A helical minibinder against a bacterial nucleotidyltransferase domain-containing protein

The starting design is a 77-residue minibinder that lays two helices against a bacterial nucleotidyltransferase domain-containing protein. All structures and binding effects described here are computed rather than measured, and may be mistaken.

Target sequence: MRLEHGSIEYLRRKLLEIIGAYPELTDCRVFFFGSRVTNQGDERSDIDVGVYGHEPVPSRIWLDIQEAVEELPTLYKIDLVDFQRVSPSFREVALQKVEDIKQP

Starting design: GRERRRLRRVRKTVRQARLVYRKFRRAYRRAERAGELTESVRASFINVLELMQALIFELLGLSDRLRLEVARALARQ

Predicted complex (target, then binder):
């Protein structure tokens, strides 16, 4: 996907740095999904980022990474979604089209 | 049609719930950093944050099922 304001490559790098600070997330898949990837969004759409490991992300870590992402110097709102905490039907549809950030 | 309008309304409501969750989380983190929370109040805030996020995930699932129903209806036209 492309951003109207700023660099997607910068955002990818920062997301990798934030996730990489947590050994518990080493084997998680991280990816962009949602309306900006499926061409259903607009310039006001949030950026949706999925985190998908073998287990739900521990709550303390989840709150820490959400705060770190929110503090990034970007105009966009970034929503983190733990794919172990969503419904199977949501997961099946969302995974049909993603742009990978981190492979397991 | 009516299904597309319903889907847009549901999606808007989910975005609003995410905004409320983010505002509440930010307020919690500010209070935590300021040292304004006792341990029992901190635990209560964390429980509420987890409940809010769980509800948002349920809403995302419902929104996605509705989107699939709309797509199936359009494919039959």
């Amino acid at each position: 996907m492309r951003l109207e304001h700023g660099s997607i490559e910068y955002l990818r790098r920062k997301l990798l740095e934030i996730i990489g600070a947590y050994p518990e997330l080493t084997d998680c898949r991280v990816f962009f999904f949602g309306s900006r990837v499926t061409n259903q969004g607009d310039e006001r759409s949030d950026i949706d980022v999925g985190v998908y490991g073998h287990e739900p992300v521990p709550s303390r870590i989840w709150l820490d990474i959400q705060e770190a992402v929110e503090e990034l110097p970007t105009l966009y709102k970034i929503d983190l979604v733990d794919f172990q905490r969503v419904s199977p039907s949501f997961r099946e549809v969302a995974l049909q089209k993603v742009e990978d950030i981190k492979q397991p | 049609g009516r299904e597309r309008r319903r889907l847009r309304r549901v999606r808007k409501t989910v975005r609003q719930a995410r905004l409320v969750y983010r505002k509440f989380r930010r307020a919690y983190r500010r209070a935590e950093r300021a040292g304004e929370l006792t341990e029992s109040v901190r635990a209560s805030f964390i429980n509420v944050l987890e409940l809010m996020q769980a509800l948002i995930f349920e809403l995302l699932g419902l929104s996605d099922r509705l989107r699939l129903e709309v797509a199936r209806a359009l494919a039959r036209q």

The binder's first helix presents arginines to acidic target residues: R18 to D48 and D79, R22 to D46 and D79, R25 and R26 to E70, R29 to D64 and E67, and R33 to E67 and E71. On its second helix, E50 and Q53 hydrogen-bond to target S59 and W62, while F57, L60, D64 and L68 lie along a largely hydrophobic surface that includes target V81, V86, F90 and V93. Each candidate is made from the current lead, initially this design, and compared with it.

The binder with R26->N is predicted to be a far weaker hit than the current lead. R26 lies against target E70 and forms a salt bridge with it, which a short, neutral asparagine cannot do. The candidate has no reliable placement on the target, so this explanation is an inference.

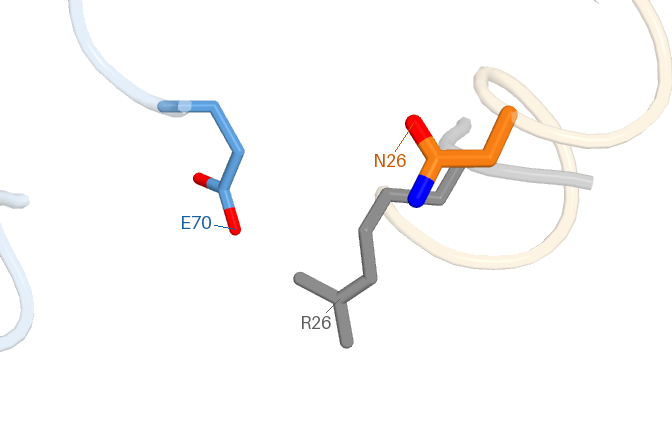
R26->N beside target E70, with the old side chain in gray, the new one in orange and the target in blue. In every panel, a dashed line is a polar contact in that particular model; the text goes by what most predictions agree on, which may be fewer bonds.

Evaluation of E50->Q places its predicted binding far below the current lead. E50 touches and hydrogen-bonds to target S59. Glutamine is similar in size but uncharged, and may accept that bond less well, although the modelled complex is too uncertain to show this.

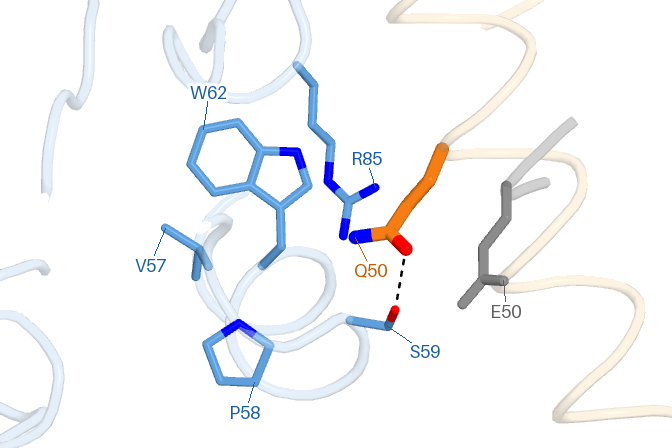
E50->Q near target S59, W62 and R85.

Modelling suggests that, upon L19->Y + R29->H + E50->Q + L60->Y, the binder loses much of its affinity. In the lead, L19 grazes target K77, R29 pairs with target D64 and E67, and L60 rests on target F90. No dependable pose emerges, and since E50->Q is damaging alone, the other substitutions cannot be judged.

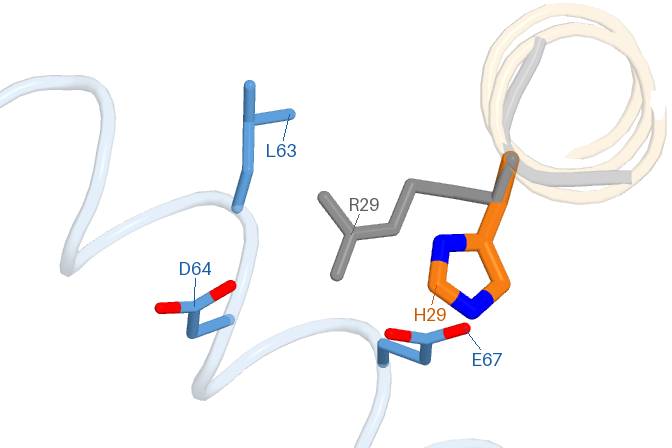
R29->H laid onto the lead's pose, near target L63, D64 and E67.

The candidate with R22->Y is expected to bind far more weakly than the current lead. R22 bridges target D46 and D79 while lying along target K77. The tyrosine's position is unresolved, but a neutral ring is probably a poor partner for neighbouring carboxylates.

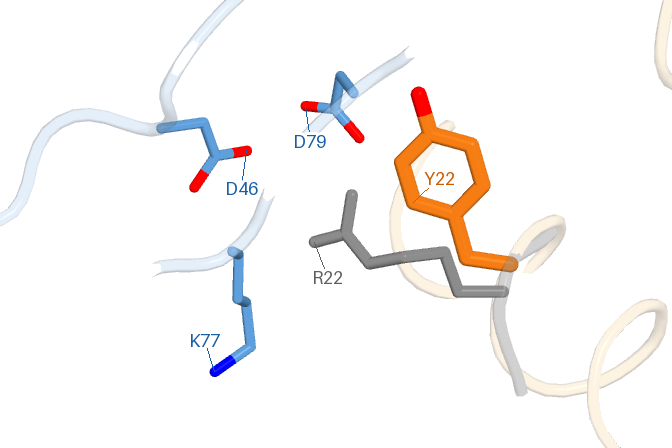
R22->Y laid onto the lead's pose, near target D46, K77 and D79.

Prediction places R33->A below the current lead. Alanine removes the salt bridges to target E67 and E71, and the candidate cannot be positioned with confidence. The penalty is milder than at binder positions 22 and 26, perhaps because this residue lies at the end of the arginine row.

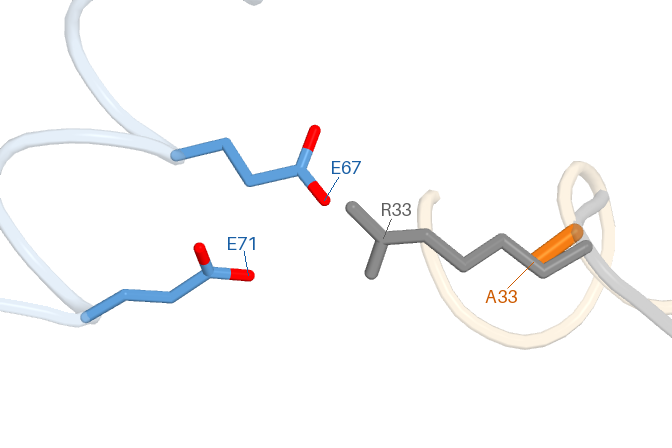
R33->A beside target E67 and E71.

Upon R25->I, modelled affinity falls sharply. R25 packs against target L63 and Q66, hydrogen-bonds to Q66 and pairs with E70. No convincing pose is found, but isoleucine could at most replace the packing.

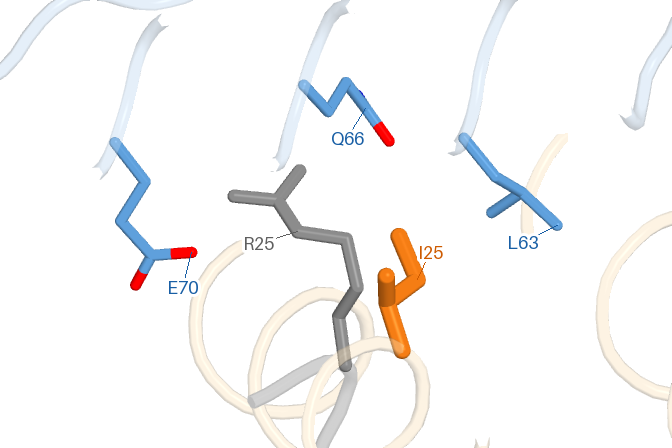
R25->I among target L63, Q66 and E70.

The binder with R25->N is also a far weaker predicted hit than the current lead, again without a settled pose. Neither a hydrophobic nor a small polar side chain replaces this arginine, suggesting that its reach and its charge toward target E70 matter.

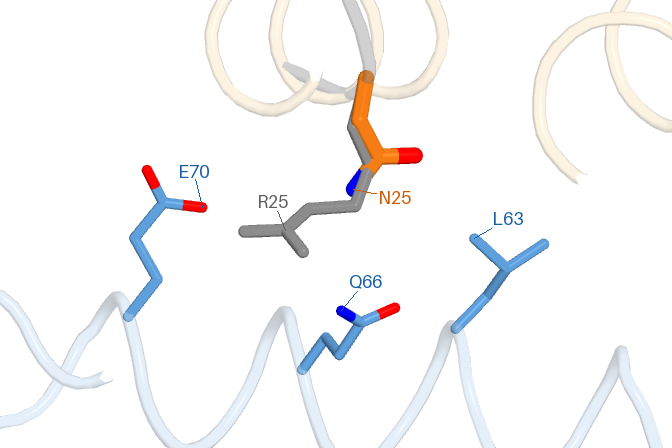
R25->N laid onto the lead's pose, near target L63, Q66 and E70.

The calculation puts R29->Q far below the current lead. Glutamine gives up the salt bridges to target D64 and E67, and its own contacts cannot be assigned. The starting design may depend on those bridges to hold its pose.

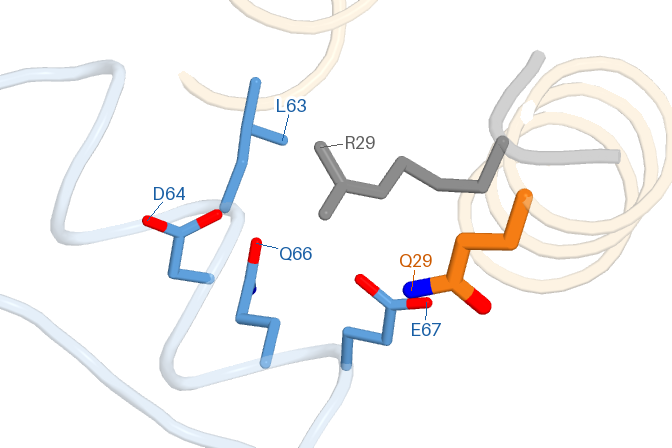
R29->Q near target L63, D64, Q66 and E67.

Modelling suggests that, upon G61->W, the binder retains about the same affinity. Glycine scarcely reaches target S87 and F90, whereas tryptophan covers target S89, F90 and V93, and binder E58 gains a hydrogen bond to target S87. However, binder D64 and L68 leave target V93, and binder R33 loses target E71. Gains and losses may cancel, and the substitution is not kept.

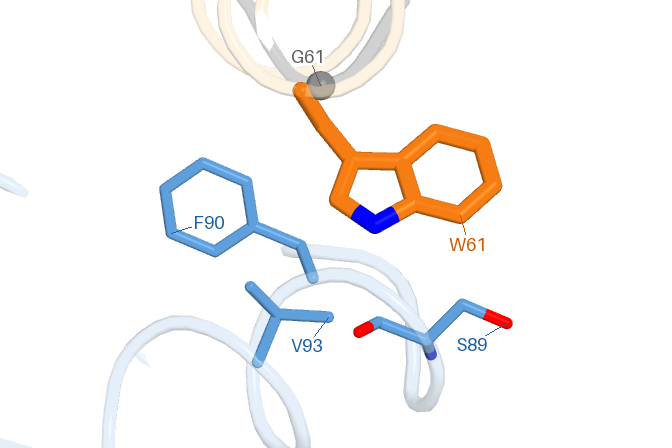
G61->W near target S89, F90 and V93, with the old binder laid onto the new pose.

The binder with F57->D is predicted to be a far stronger hit and becomes the current lead. Phenylalanine contacts target V81, R85 and V86, while aspartate keeps only the valines. Elsewhere, binder R65 gains a hydrogen bond to target S89. A smaller side chain may let the second helix settle better, but the contacts do not explain so large a gain.

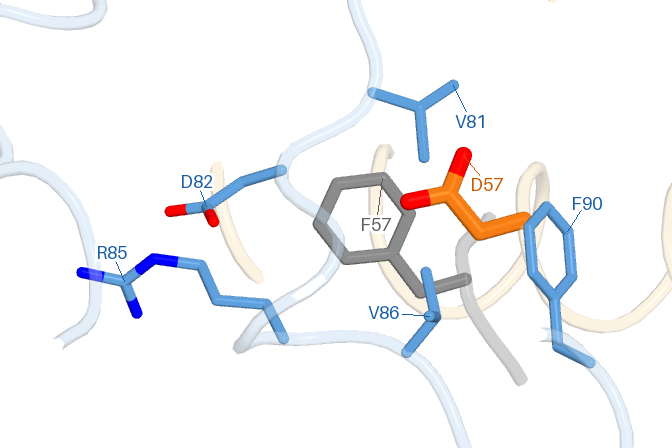
F57->D among target V81, D82, R85, V86 and F90.

Evaluation of R22->Q + R25->Q + E50->Y + D57->Q places its expected binding far below the current lead. The substitutions remove salt bridges to target D46, D79 and E70 and alter the partners of target S59, V81 and V86. The pose is uncertain and no single cause is isolated, though binder positions 22, 25 and 50 have each been sensitive alone.

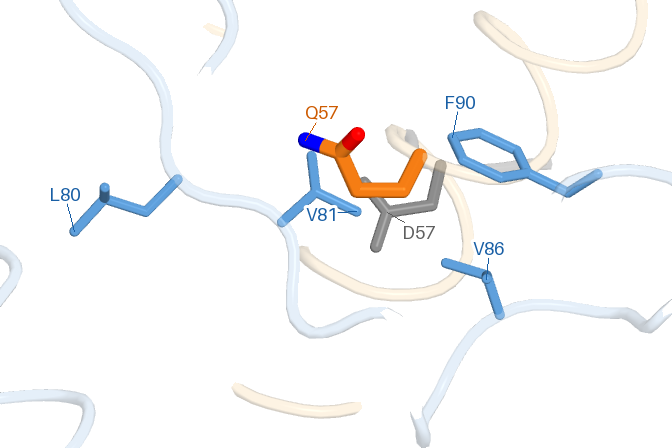
D57->Q laid onto the lead's pose, near target L80, V81, V86 and F90.

Upon D64->L, the binder gains predicted affinity, and this candidate becomes the current lead. The binder's aspartate rests on target V93, whereas leucine packs against target F90 and A94. A nonpolar side chain plausibly suits this patch because it avoids the cost of stripping water from a charge. The gain comes despite binder D57 losing contact with target V81 and binder R65 losing its bond to target S89.

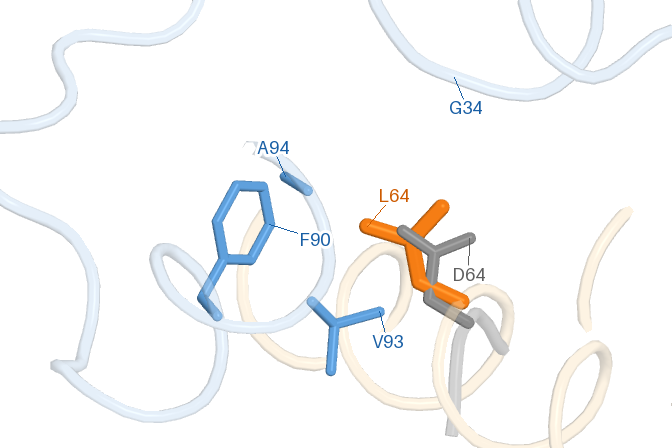
Binder D64->L near target G34, F90, V93 and A94.

The candidate with Y21->H + R26->I + E58->I + R67->Y is a far weaker computed hit than the current lead. H21 loses the tyrosine's hydrogen bond to target Q66, I26 gives up target E70, and I58 loses a glancing contact with target S87. Y67 trades packing on target T38 and Q40 for a hydrogen bond to Q40. The binder shifts, its R22 exchanging target D46 for E70 and its R18 losing target D46 and D48. Disruption of the charged network is a likely cause, consistent with R26->N.

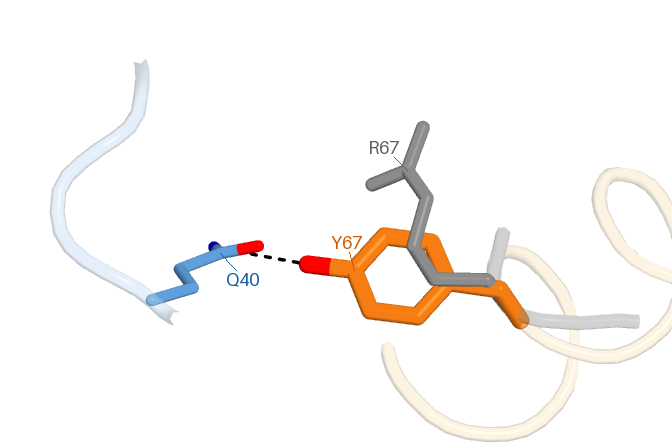
R67->Y beside target Q40, with the old binder laid onto the new pose.

Prediction places D57->N + R67->A + L68->R + A71->L above the current lead, which it replaces. R68 keeps the leucine's contact with target V93 while adding a salt bridge to target E92 and a hydrogen bond to Q96, as suits a long side chain with a charged tip. A67 exchanges the arginine's packing for a backbone hydrogen bond to target Q40, and L71 reaches Q40 where alanine made no lasting contact. N57 stays on target V86, while binder Q53 loses a bond to the backbone of target L80. The new contacts probably help, but the credit cannot be divided.

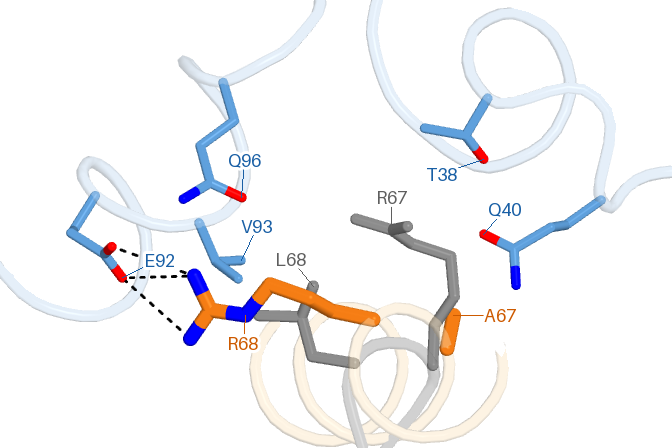
L68->R + R67->A near target T38, Q40, E92, V93 and Q96.

Modelling suggests that, upon R11->K, affinity is essentially retained. Both side chains hydrogen-bond to the backbone of target Q40, so either long, basic donor appears adequate. The lead keeps R11.

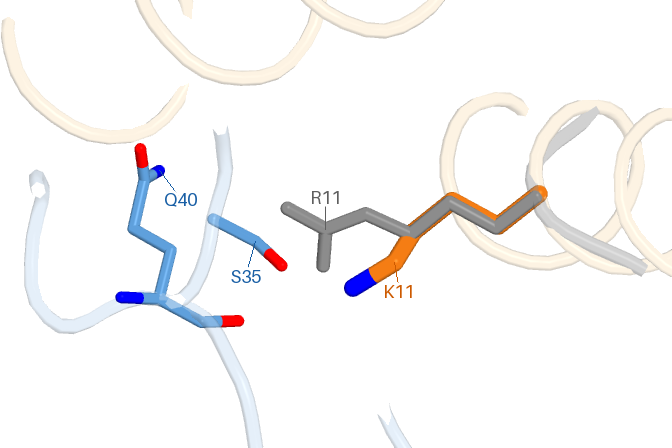
R11->K beside target S35 and Q40.

The binder with R29->N is predicted to be comparable to the current lead and is not carried forward. Asparagine touches target E67 but forfeits the salt bridges to target D64 and E67. Binder I46 gains packing on target L63, and binder Y21 loses it on target Q66. The contrast with R29->Q may reflect a better anchored second helix, although both the side chain and the background differ.

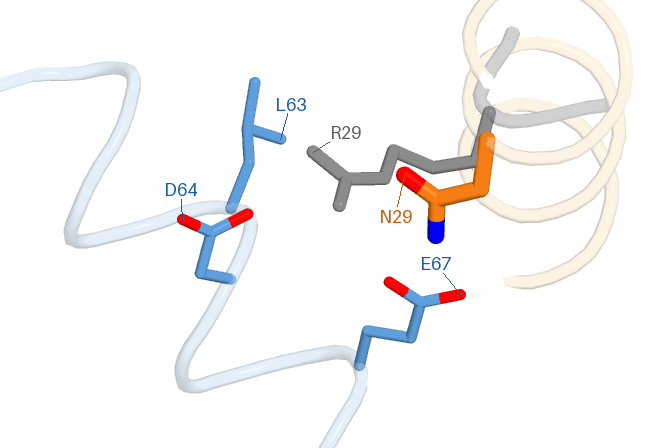
R29->N near target L63, D64 and E67.

The calculation ranks R25->L + L60->V + L64->A + L71->Y far below the current lead, with no trustworthy pose. The candidate removes the salt bridge from binder position 25 to target E70, shortens both leucines that cover target F33 and F90, and enlarges the residue against target Q40. Weakening both helices' contacts is a plausible cause, though losing R25 might suffice.

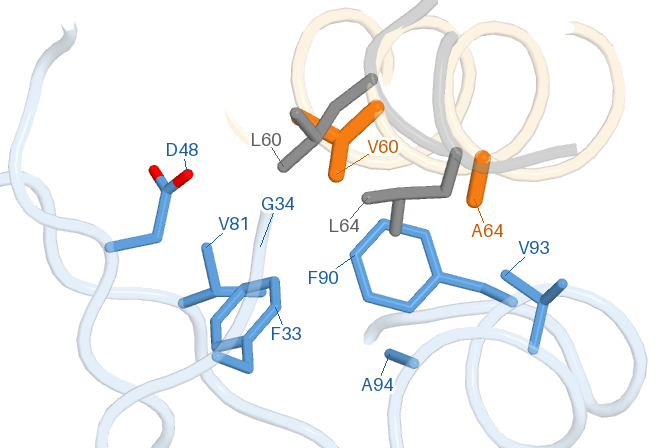
L60->V + L64->A laid onto the lead's pose, near target F33, F90, V93 and A94.

Upon R22->K + Q53->F + A67->N + R68->I, the binder loses modelled affinity. K22 holds target D79 but not D46, and F53 lies on target W62 without the glutamine's hydrogen bonds to W62 and Q66. N67 touches target Q40 without the backbone bond. I68 keeps target V93 but loses E92 and Q96, and binder L64 slips off V93. The accumulated loss of polar contacts probably explains the decline.

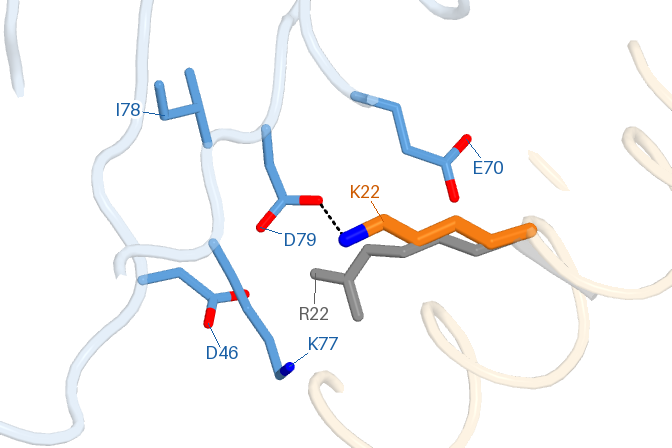
R22->K near target D46, E70, K77 and D79.

The binder with R33->E is expected to be a comparable hit to the current lead, which stays unchanged. A salt bridge to target E67 gives way to neighbouring negative charges, while binder R29 gains packing against E67. Position 33 therefore seems to matter little in this lead, although the contacts do not explain why charge reversal is tolerated here when alanine is costly in the starting design.

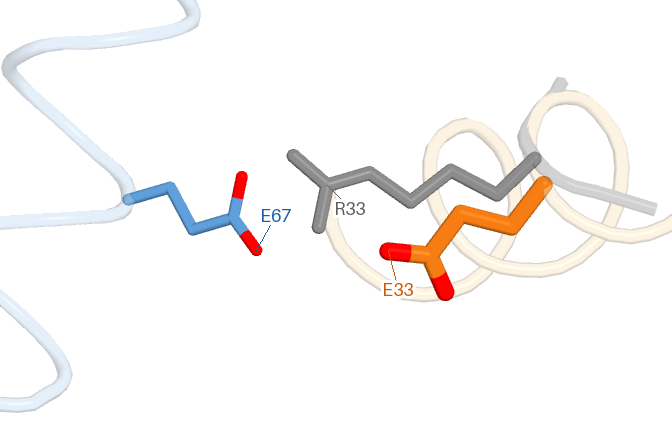
R33->E beside target E67.

The best design overall carries F57->N + D64->L + R67->A + L68->R + A71->L. Its interface is modelled with confidence, and it is predicted to bind far better than the start.

Final design: GRERRRLRRVRKTVRQARLVYRKFRRAYRRAERAGELTESVRASFINVLELMQALINELLGLSLRLAREVLRALARQ

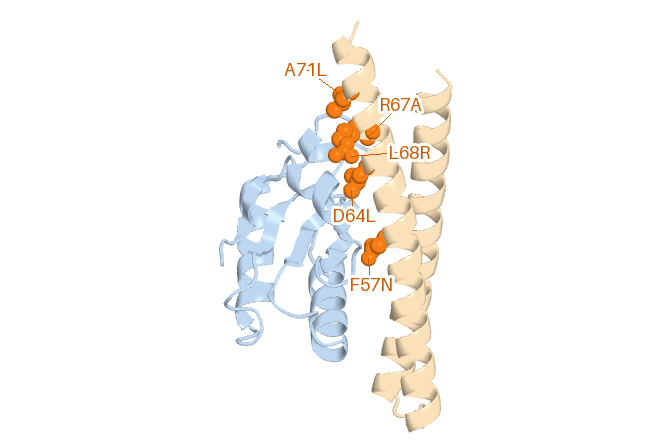
The final complex, with the target in pale blue, the binder in pale orange and the side chains that differ from the start as orange spheres.

The predictions favor a binder whose first helix meets target D46, D48, E70 and D79 with long, positive side chains. Arginine at binder positions 22, 25 and 26 has the clearest support, and R18 belongs to the same network but is never varied. Binder positions 29 and 33 are sensitive in the starting design yet tolerate the substitutions tried in the final one, and position 11 accepts lysine or arginine.

On the second helix, the predictions favor glutamate at position 50 facing target S59, a small polar residue rather than phenylalanine at 57, and leucine rather than aspartate at 64 against target F90 and A94. Combined substitutions give less direct support to binder Q53 bonding to target W62 and Q66, L60 covering target F33 and F90, R68 reaching target E92 and Q96, and A67 and L71 meeting target Q40. The changes to avoid, on these predictions, are neutralizing the binder's central arginines or E50, and probably shortening its leucines on the hydrophobic patch or trading its polar bonds for packing alone.